Client: Which surface of the target, a DUF4936 domain-containing protein from Burkholderiales, does this antibody Fv cover?

Consultant: The patch in question spans the end of one helix, the loop after it, and a second loop leading into another helix. Every structure here is computed, as is every verdict on whether a mutation helps binding, harms it or leaves it alone.

Client: The target's sequence is: MAVARELFIYYRAKTADATALQSEVMAHQTRLRNRFPGLQARLLRRPEPADGWHTWMETYALPGHPDGVTEALEQSIEQSAAEALAPLGCTARHVEVFVPCAC

The starting Fv, numbered sequentially along each chain, is: VH: EVQLQQSGPGLVKPSQTLSLTCAISGDSVSSRNSLWNWIRQSPSRGLEWLGRTFYRGKWNNDYAVSVKSRITINPDTSKNQFSLQLNSVTPEDTAVYYCARSYYDSELAASRGGLDVWGQGTMVTVSS VL: QAVVTQPASVSGSPGQSITISCTGTSSSVGGLDYVSWYQQHPGKAPKLIIYEDSKRASGISYRFSGSKSGNTASLTISGLQAEDEANYYCSSIDDDNSFGGGTKVTVL

Predicted starting complex, target first:
Amino acid sequence: MAVARELFIYYRAKTADATALQSEVMAHQTRLRNRFPGLQARLLRRPEPADGWHTWMETYALPGHPDGVTEALEQSIEQSAAEALAPLGCTARHVEVFVPCAC
Amino acid sequence: EVQLQQSGPGLVKPSQTLSLTCAISGDSVSSRNSLWNWIRQSPSRGLEWLGRTFYRGKWNNDYAVSVKSRITINPDTSKNQFSLQLNSVTPEDTAVYYCARSYYDSELAASRGGLDVWGQGTMVTVSS
Amino acid sequence: QAVVTQPASVSGSPGQSITISCTGTSSSVGGLDYVSWYQQHPGKAPKLIIYEDSKRASGISYRFSGSKSGNTASLTISGLQAEDEANYYCSSIDDDNSFGGGTKVTVL
Repeated sequence: MAVARELFIYYRAKTADATALQSEVMAHQTRLRNRFPGLQARLLRRPEPADGWHTWMETYALPGHPDGVTEALEQSIEQSAAEALAPLGCTARHVEVFVPCAC
Repeated sequence: EVQLQQSGPGLVKPSQTLSLTCAISGDSVSSRNSLWNWIRQSPSRGLEWLGRTFYRGKWNNDYAVSVKSRITINPDTSKNQFSLQLNSVTPEDTAVYYCARSYYDSELAASRGGLDVWGQGTMVTVSS
Repeated sequence: QAVVTQPASVSGSPGQSITISCTGTSSSVGGLDYVSWYQQHPGKAPKLIIYEDSKRASGISYRFSGSKSGNTASLTISGLQAEDEANYYCSSIDDDNSFGGGTKVTVL
């Protein structure tokens, strides 16, 4: 049974950079959707900042693909993110892989 | 030889739904290596990609941000067709509408671009 | 809205070579990827000429060639003929599936 990988990627950025970060991640995710048809990509954040920092989360899923977001696709996502976010002072990206539970 | 034949009304009233159909011969709408696209062309906006439908384990859709709230693209496997519905049209939606096929690498889940087969085009005027 | 730019027009004499540029915006990351070129004669649907930067579509004359370097793609038409007079569009998959504004080729 192939188990579809989904990515959950979180990091922090200064609240002052919130508008710029959102703009760059949305552009990055649009380019990914164009290159990888059907890719579901979302940008979320915690509702409240802590000490002048927002916690952001990007999520990625590829419904219908037996392996989901493969390691090769993960590498493409992270390369695109590195290029898009390079001018922003984000903390290190924490990449977590999850699989859907049966139900 | 793959061919795409479009059909649908050429005049639509403002606030109504534009509806077009693209019939496929020489390929299957459920082909694992094909993406089925809608594009429109107007003097003011040039060529504009609207969205696509394709089959990968299930039916999938991608829509251009500019029309995402108003567009639906549906396959019809029994007729080997796919359709465009664009809701709440205004005169700014007046354009020539095209359906087109592009290649999909099903193993890599990747598009390579290249709209290699086009329908003949349907002029749609949005006017009272 | 186009995220790639093309010159509005290019002209040449029969038998000459011409080149049409397609440039991504400076805000593009990683340059252009998977560039396609289309020819459109008046009243007709666009026709694929080049895909994946430099691959010639089926049935397309060897006079058409595509190349890409960094953020700029080029379509070259050698041995220019009267029937090459048309509009030419580039498209890049990385630029929101958008098309360039088109280049009118005039054969003098």

The first round is heavy S111I with light N97D. What do those residues touch?

Consultant: That can't be said, since the starting design has no reliable placement on the target. The pair ranks worse. The variant has no trustworthy pose either, so contacts offer no explanation, and the start remains the running best.

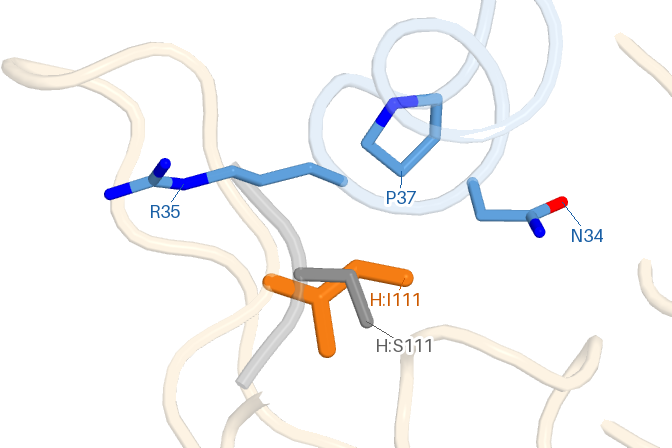
Heavy S111I with target N34, R35 and P37; in the close-ups the old side chain is gray, the new one orange and the target's residues blue. Dashes in these pictures mark polar contacts in a single prediction; the discussion ignores those that don't recur across predictions.

Client: What about heavy K58P/A110T?

Consultant: These lie in CDR-H2 and CDR-H3, again without known partners. The ranking hardly moves. The pose stays uncertain, and neither mutation is kept.

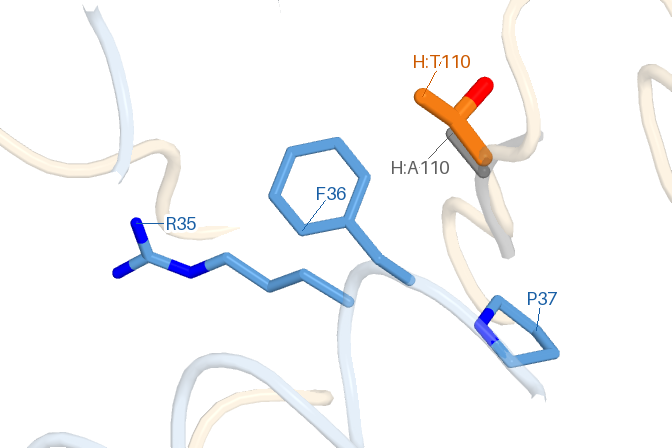
Heavy A110T with target R35, F36 and P37.

Client: And heavy R56I alone?

Consultant: This replaces a long, charged CDR-H2 side chain, whose contacts are unknown, with a compact hydrophobic one. The calculation favors it. A credible pose appears, with I56 against target G64 and H65. Isoleucine probably settles on that loop more easily than arginine, which is costly to strip of water. This becomes the running best.

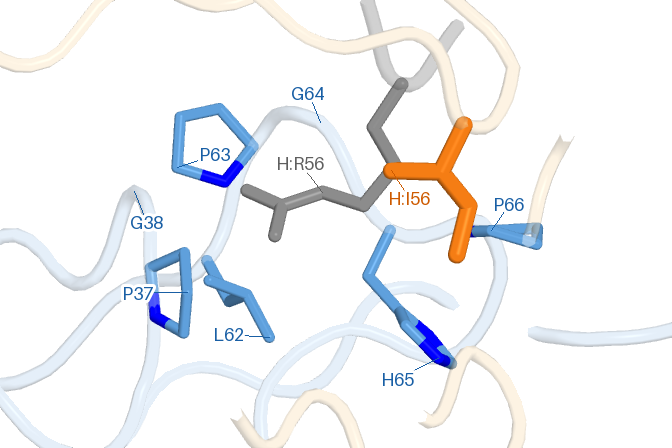
Heavy R56I with target P37, G38 and the loop from L62 to P66.

Client: The next round combines heavy K58R and light D96L.

Consultant: Heavy K58 rests on target P63 and G64, while light D96, in CDR-L3, only grazes T30 and N34. The modelled interaction gets stronger, and both carry forward. R58 keeps the lysine's partners, and L96 lies against N34. Heavy F54 gains contact with target G38, whose backbone loses a hydrogen bond from heavy D62. Closer packing may explain the gain, but neither mutation can be credited alone.

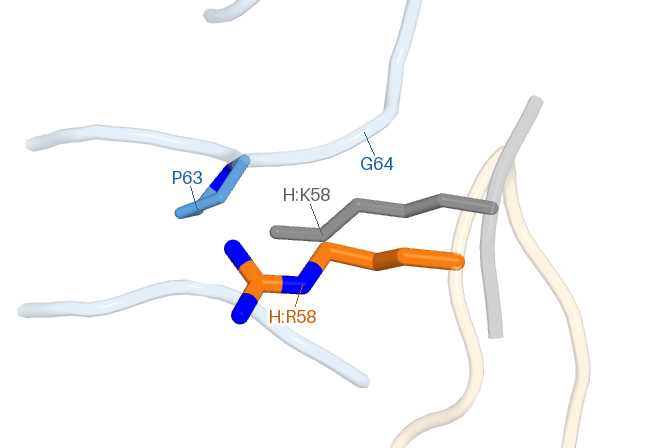
Heavy K58R with target P63 and G64.

Client: How does heavy R52G/F54E/S106F fare?

Consultant: In CDR-H2, R52 leans on target P37, and F54 covers P37 and G38. S106, in CDR-H3, just brushes H65. This variant is far inferior by the score and no longer docks convincingly. Removing the arginine side chain and swapping an aromatic ring for an acid plausibly dismantles the seat for P37, though F106 could contribute too. It is discarded.

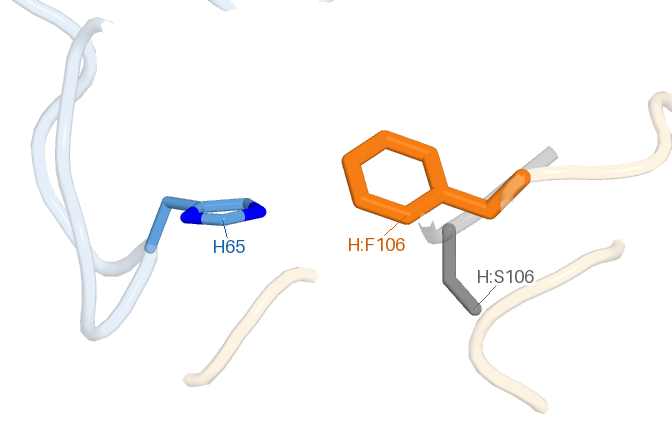
Heavy S106F with target H65, the variant laid onto the earlier design's pose.

Client: Suppose we make only heavy S111R.

Consultant: S111, in CDR-H3, touches target P37 and forms a backbone-to-backbone hydrogen bond with R35. The mutation ranks lower and is dropped. Arginine preserves those contacts, but light I93 loses both its packing and its backbone hydrogen bond to target N34. The larger side chain may nudge the light chain away from the helix.

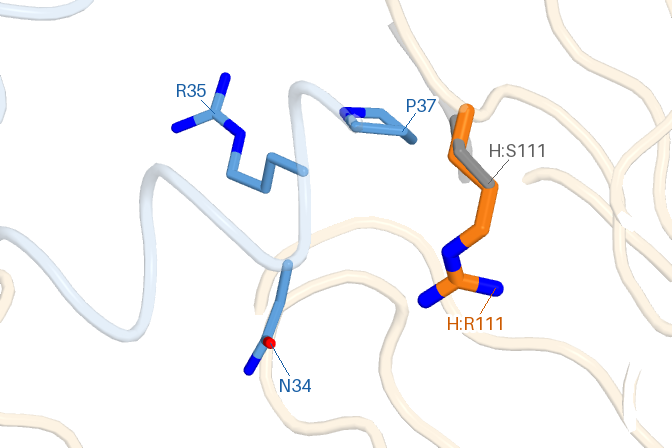
Heavy S111R with target N34, R35 and P37.

Client: What happens with heavy G57D?

Consultant: That CDR-H2 glycine scarcely reaches target G64. The calculation is essentially indifferent. Aspartate sits more closely against G64, and heavy A109 meets H65, but the added contact brings no advantage, so glycine stays.

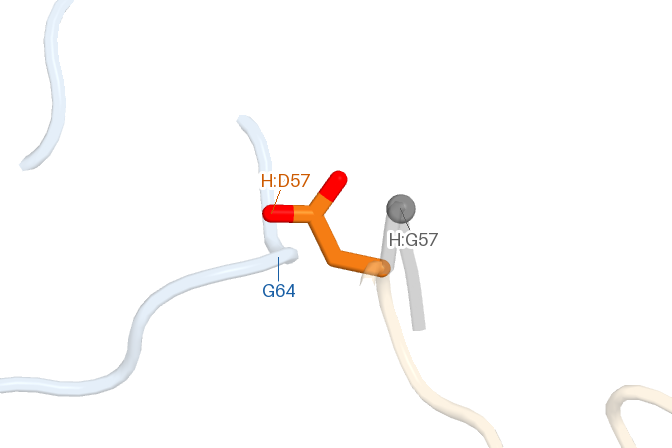
Heavy G57D with target G64.

Client: And heavy R58H?

Consultant: R58 lies across target P63 and G64. The variant ranks about level. Histidine retains only P63, while the backbone of heavy E107 gains a hydrogen bond to target H65. Arginine is kept, though its full positive charge seems dispensable.

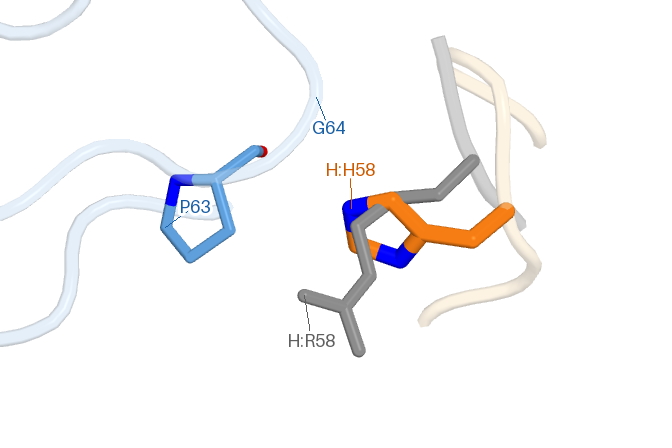
Heavy R58H with target P63 and G64.

Client: What about R58W at the same heavy position?

Consultant: Starting again from arginine on P63 and G64, the modelled interaction is much the same. Tryptophan covers both residues, which suggests this spot accepts various side chains with a flat face. The running best stands.

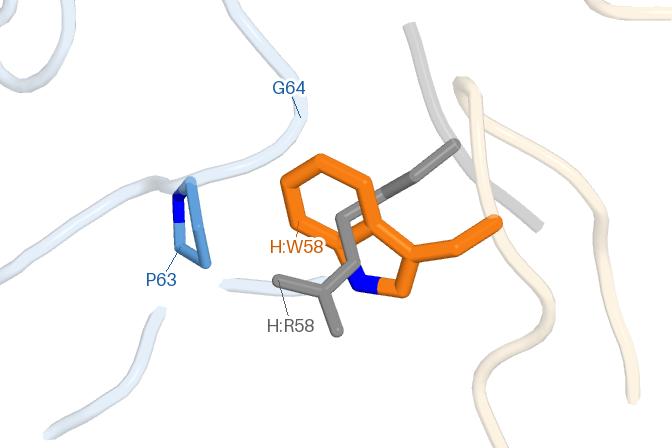
Heavy R58W with target P63 and G64.

Client: Then comes heavy L35V/R58I/S111H.

Consultant: L35, in CDR-H1, touches target P37, and R58 covers P63 and G64. S111 has its P37 contact and backbone bond to R35. The combination is disfavored by the calculation and set aside. V35 and I58 have no lasting hold on the target. H111 keeps the serine's contacts, but light I93 lets go of N34, just as with S111R. That repetition hints at crowding around heavy 111, although the shortened side chains may share the blame.

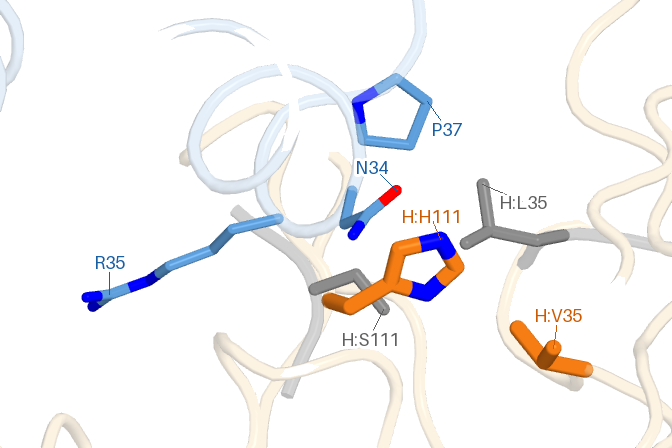
Heavy S111H and L35V with target N34, R35 and P37.

Client: How about heavy F54Y?

Consultant: The phenylalanine sits on target P37 and G38. Adding the hydroxyl leaves the ranking practically unchanged. Tyrosine still covers P37 and hydrogen-bonds to the G38 backbone, and heavy Y104 gains a hydrogen bond to H65. Such bonds may merely replace ones made with water, while the shared ring does the useful work. F54 remains.

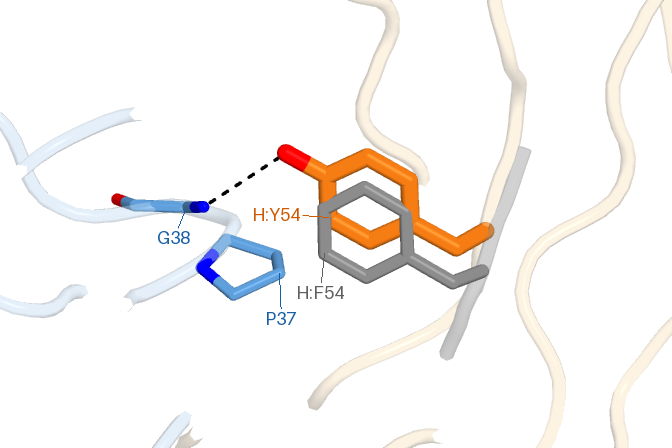
Heavy F54Y with target P37 and G38.

Client: What does light V29S do?

Consultant: V29, in CDR-L1, rests against target E83. The mutant is superior by the score and becomes the running best. Serine makes a hydrogen bond to target R31 instead. In this pose, a small polar group may suit the charged surroundings better than valine does.

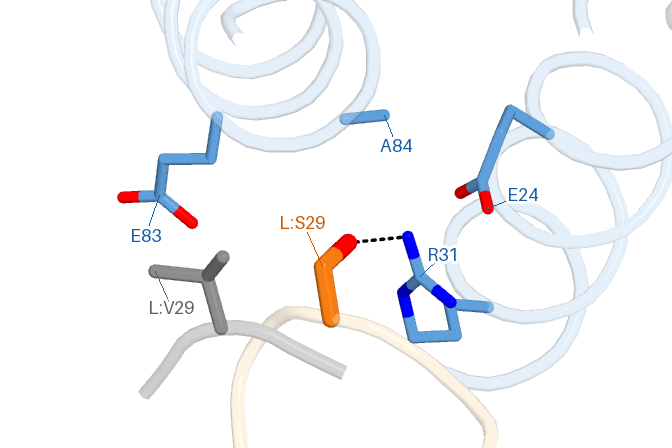
Light V29S with target E24, R31, E83 and A84.

Client: This round is heavy S106P/A110V/R112P.

Consultant: All are in CDR-H3. S106 skims target H65, A110 lies against F36, and R112 has no consistent partner. The design ranks far higher, and the whole set carries forward.

The pose shifts. P106 meets target L62 and P112 meets P37, while V110 only brushes F36. Heavy Y104 now packs against F36 and hydrogen-bonds to the P37 backbone, and heavy R32 reaches P66. In exchange, heavy L35 and S111 leave P37, and S111 gives up its backbone-to-backbone bond with R35. Prolines restrict a loop's motion and offer nonpolar rings, so they may hold CDR-H3 in a shape that fits this patch. This round can't divide the credit.

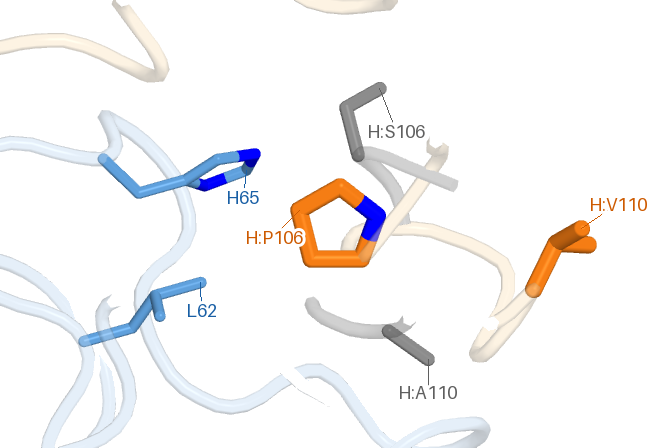
Heavy S106P and A110V with target L62 and H65, the old binder laid onto the new pose.

Client: And light D95E?

Consultant: This CDR-L3 aspartate makes only glancing contact with target N34. The two designs rank alike. Glutamate is just as peripheral, so its extra length apparently finds nothing to use, and D95 stays.

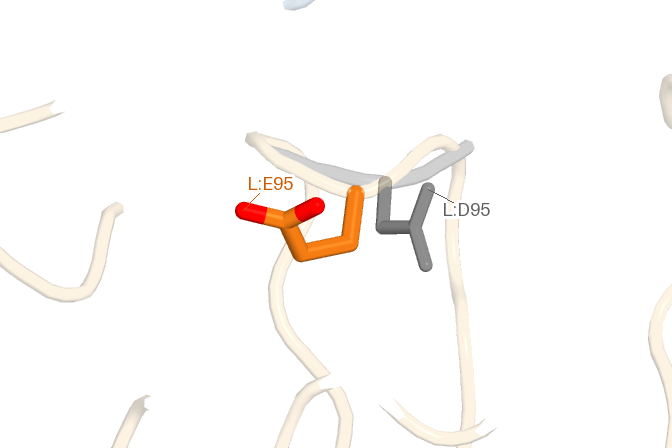
Light D95E, with no target residue close enough to be drawn.

Client: What follows from heavy P106G?

Consultant: P106 sits against target L62. With glycine, the modelled interaction gets much weaker. The pose moves, and heavy R32, I56 and R58 lose target P66, L62 and G64, respectively. New contacts don't compensate: the G106 backbone bonds to H65, heavy L35 returns to P37, and heavy R52 bonds to the backbones of R33 and N34. This isolates P106 as important, probably for both its ring and its stiffness, and it is retained.

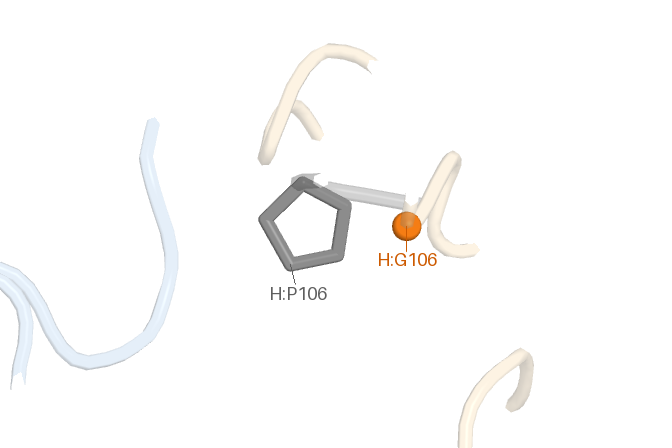
Heavy P106G, the old binder laid onto the new pose, with no target residue close enough to be drawn.

Client: What about heavy I56K?

Consultant: In the running best, I56 packs against target L62. The calculation strongly disfavors the mutation, so isoleucine stays. Lysine merely grazes P37 and the stretch from L62 to H65. Heavy R58 loses P63 and G64, and heavy A109 loses F36, although light Y34 picks up R35. Together with the original arginine, this suggests that a long, charged side chain is a poor match for this nonpolar spot.

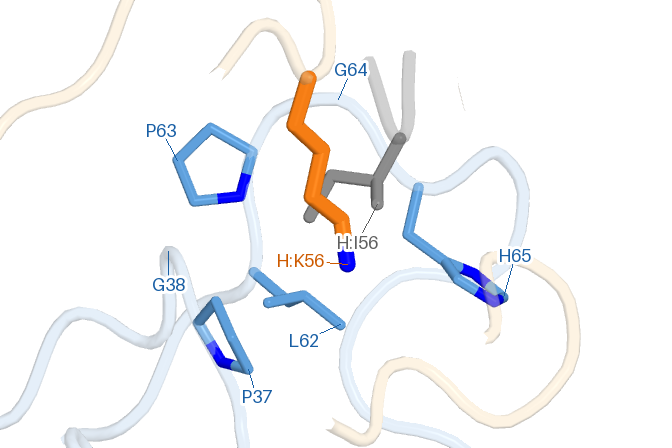
Heavy I56K with target P37, G38 and the loop from L62 to H65.

Client: And light S29L?

Consultant: Since the pose shifted, S29 has only faint contact with target R31. The variant ranks neither better nor worse to any real degree. Leucine reaches target A27, and light Y34 meets R35. Serine is kept, but its earlier advantage over valine evidently doesn't mean this position must be polar in the present pose.

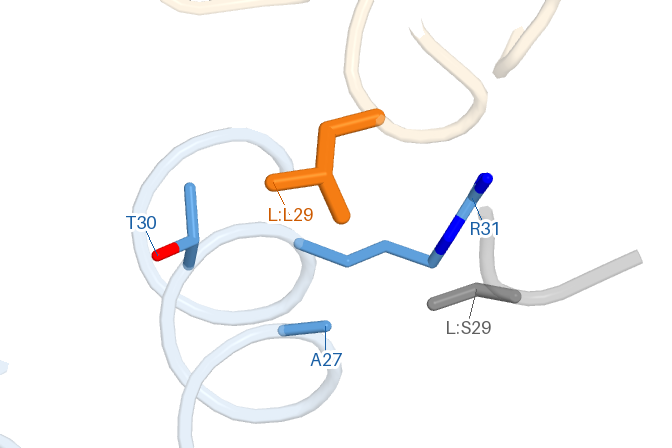
Light S29L with target A27, T30 and R31, the old binder laid onto the new pose.

Client: Which design comes out on top overall?

Consultant: The one carrying heavy R56I/K58R/S106P/A110V/R112P and light V29S/D96L. It ranks far better than the start, and its interface is predicted with confidence. Its sequence is: VH: EVQLQQSGPGLVKPSQTLSLTCAISGDSVSSRNSLWNWIRQSPSRGLEWLGRTFYIGRWNNDYAVSVKSRITINPDTSKNQFSLQLNSVTPEDTAVYYCARSYYDPELAVSPGGLDVWGQGTMVTVSS VL: QAVVTQPASVSGSPGQSITISCTGTSSSSGGLDYVSWYQQHPGKAPKLIIYEDSKRASGISYRFSGSKSGNTASLTISGLQAEDEANYYCSSIDDLNSFGGGTKVTVL

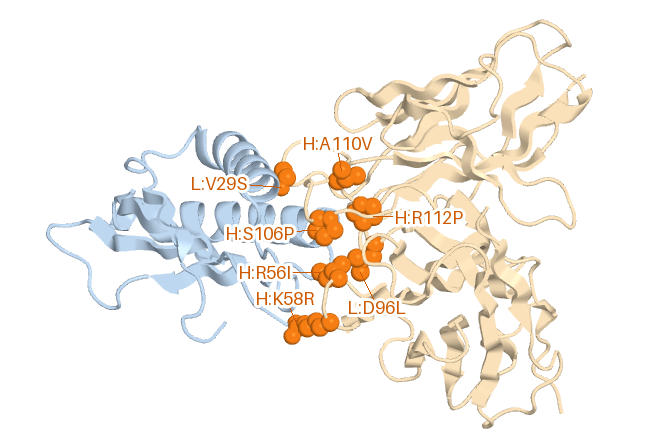
The whole final complex, with the target pale blue, the binder pale orange and the side chains that differ from the start as orange spheres.

Client: So what does this target want from a binder?

Consultant: The predictions favor nonpolar packing on its two loops. The clearest preferences are a compact hydrophobic residue at heavy 56 and proline at heavy 106, both against target L62. Target P37 is surrounded by heavy R52, P112 and the aromatic rings of F54 and Y104, while heavy A109 fits against F36, A72 and L73. Tyrosine also serves at heavy 54, and heavy 58 accepts arginine, histidine or tryptophan over target P63.

On the helix, the model pairs acids with target arginines: light D33 forms salt bridges with R31 and R35, and light D94 with R31. Neither was varied, so their importance is inferred from the structure. Heavy 111 appears best left small, with serine bonding to the R35 backbone.

The predictions argue against a long, positively charged residue at heavy 56, glycine at heavy 106, bulk at heavy 111 and, less certainly, stripping away the side chains around P37. Extra contacts at the rim, as from heavy G57D or light S29L, bring no computed gain in binding.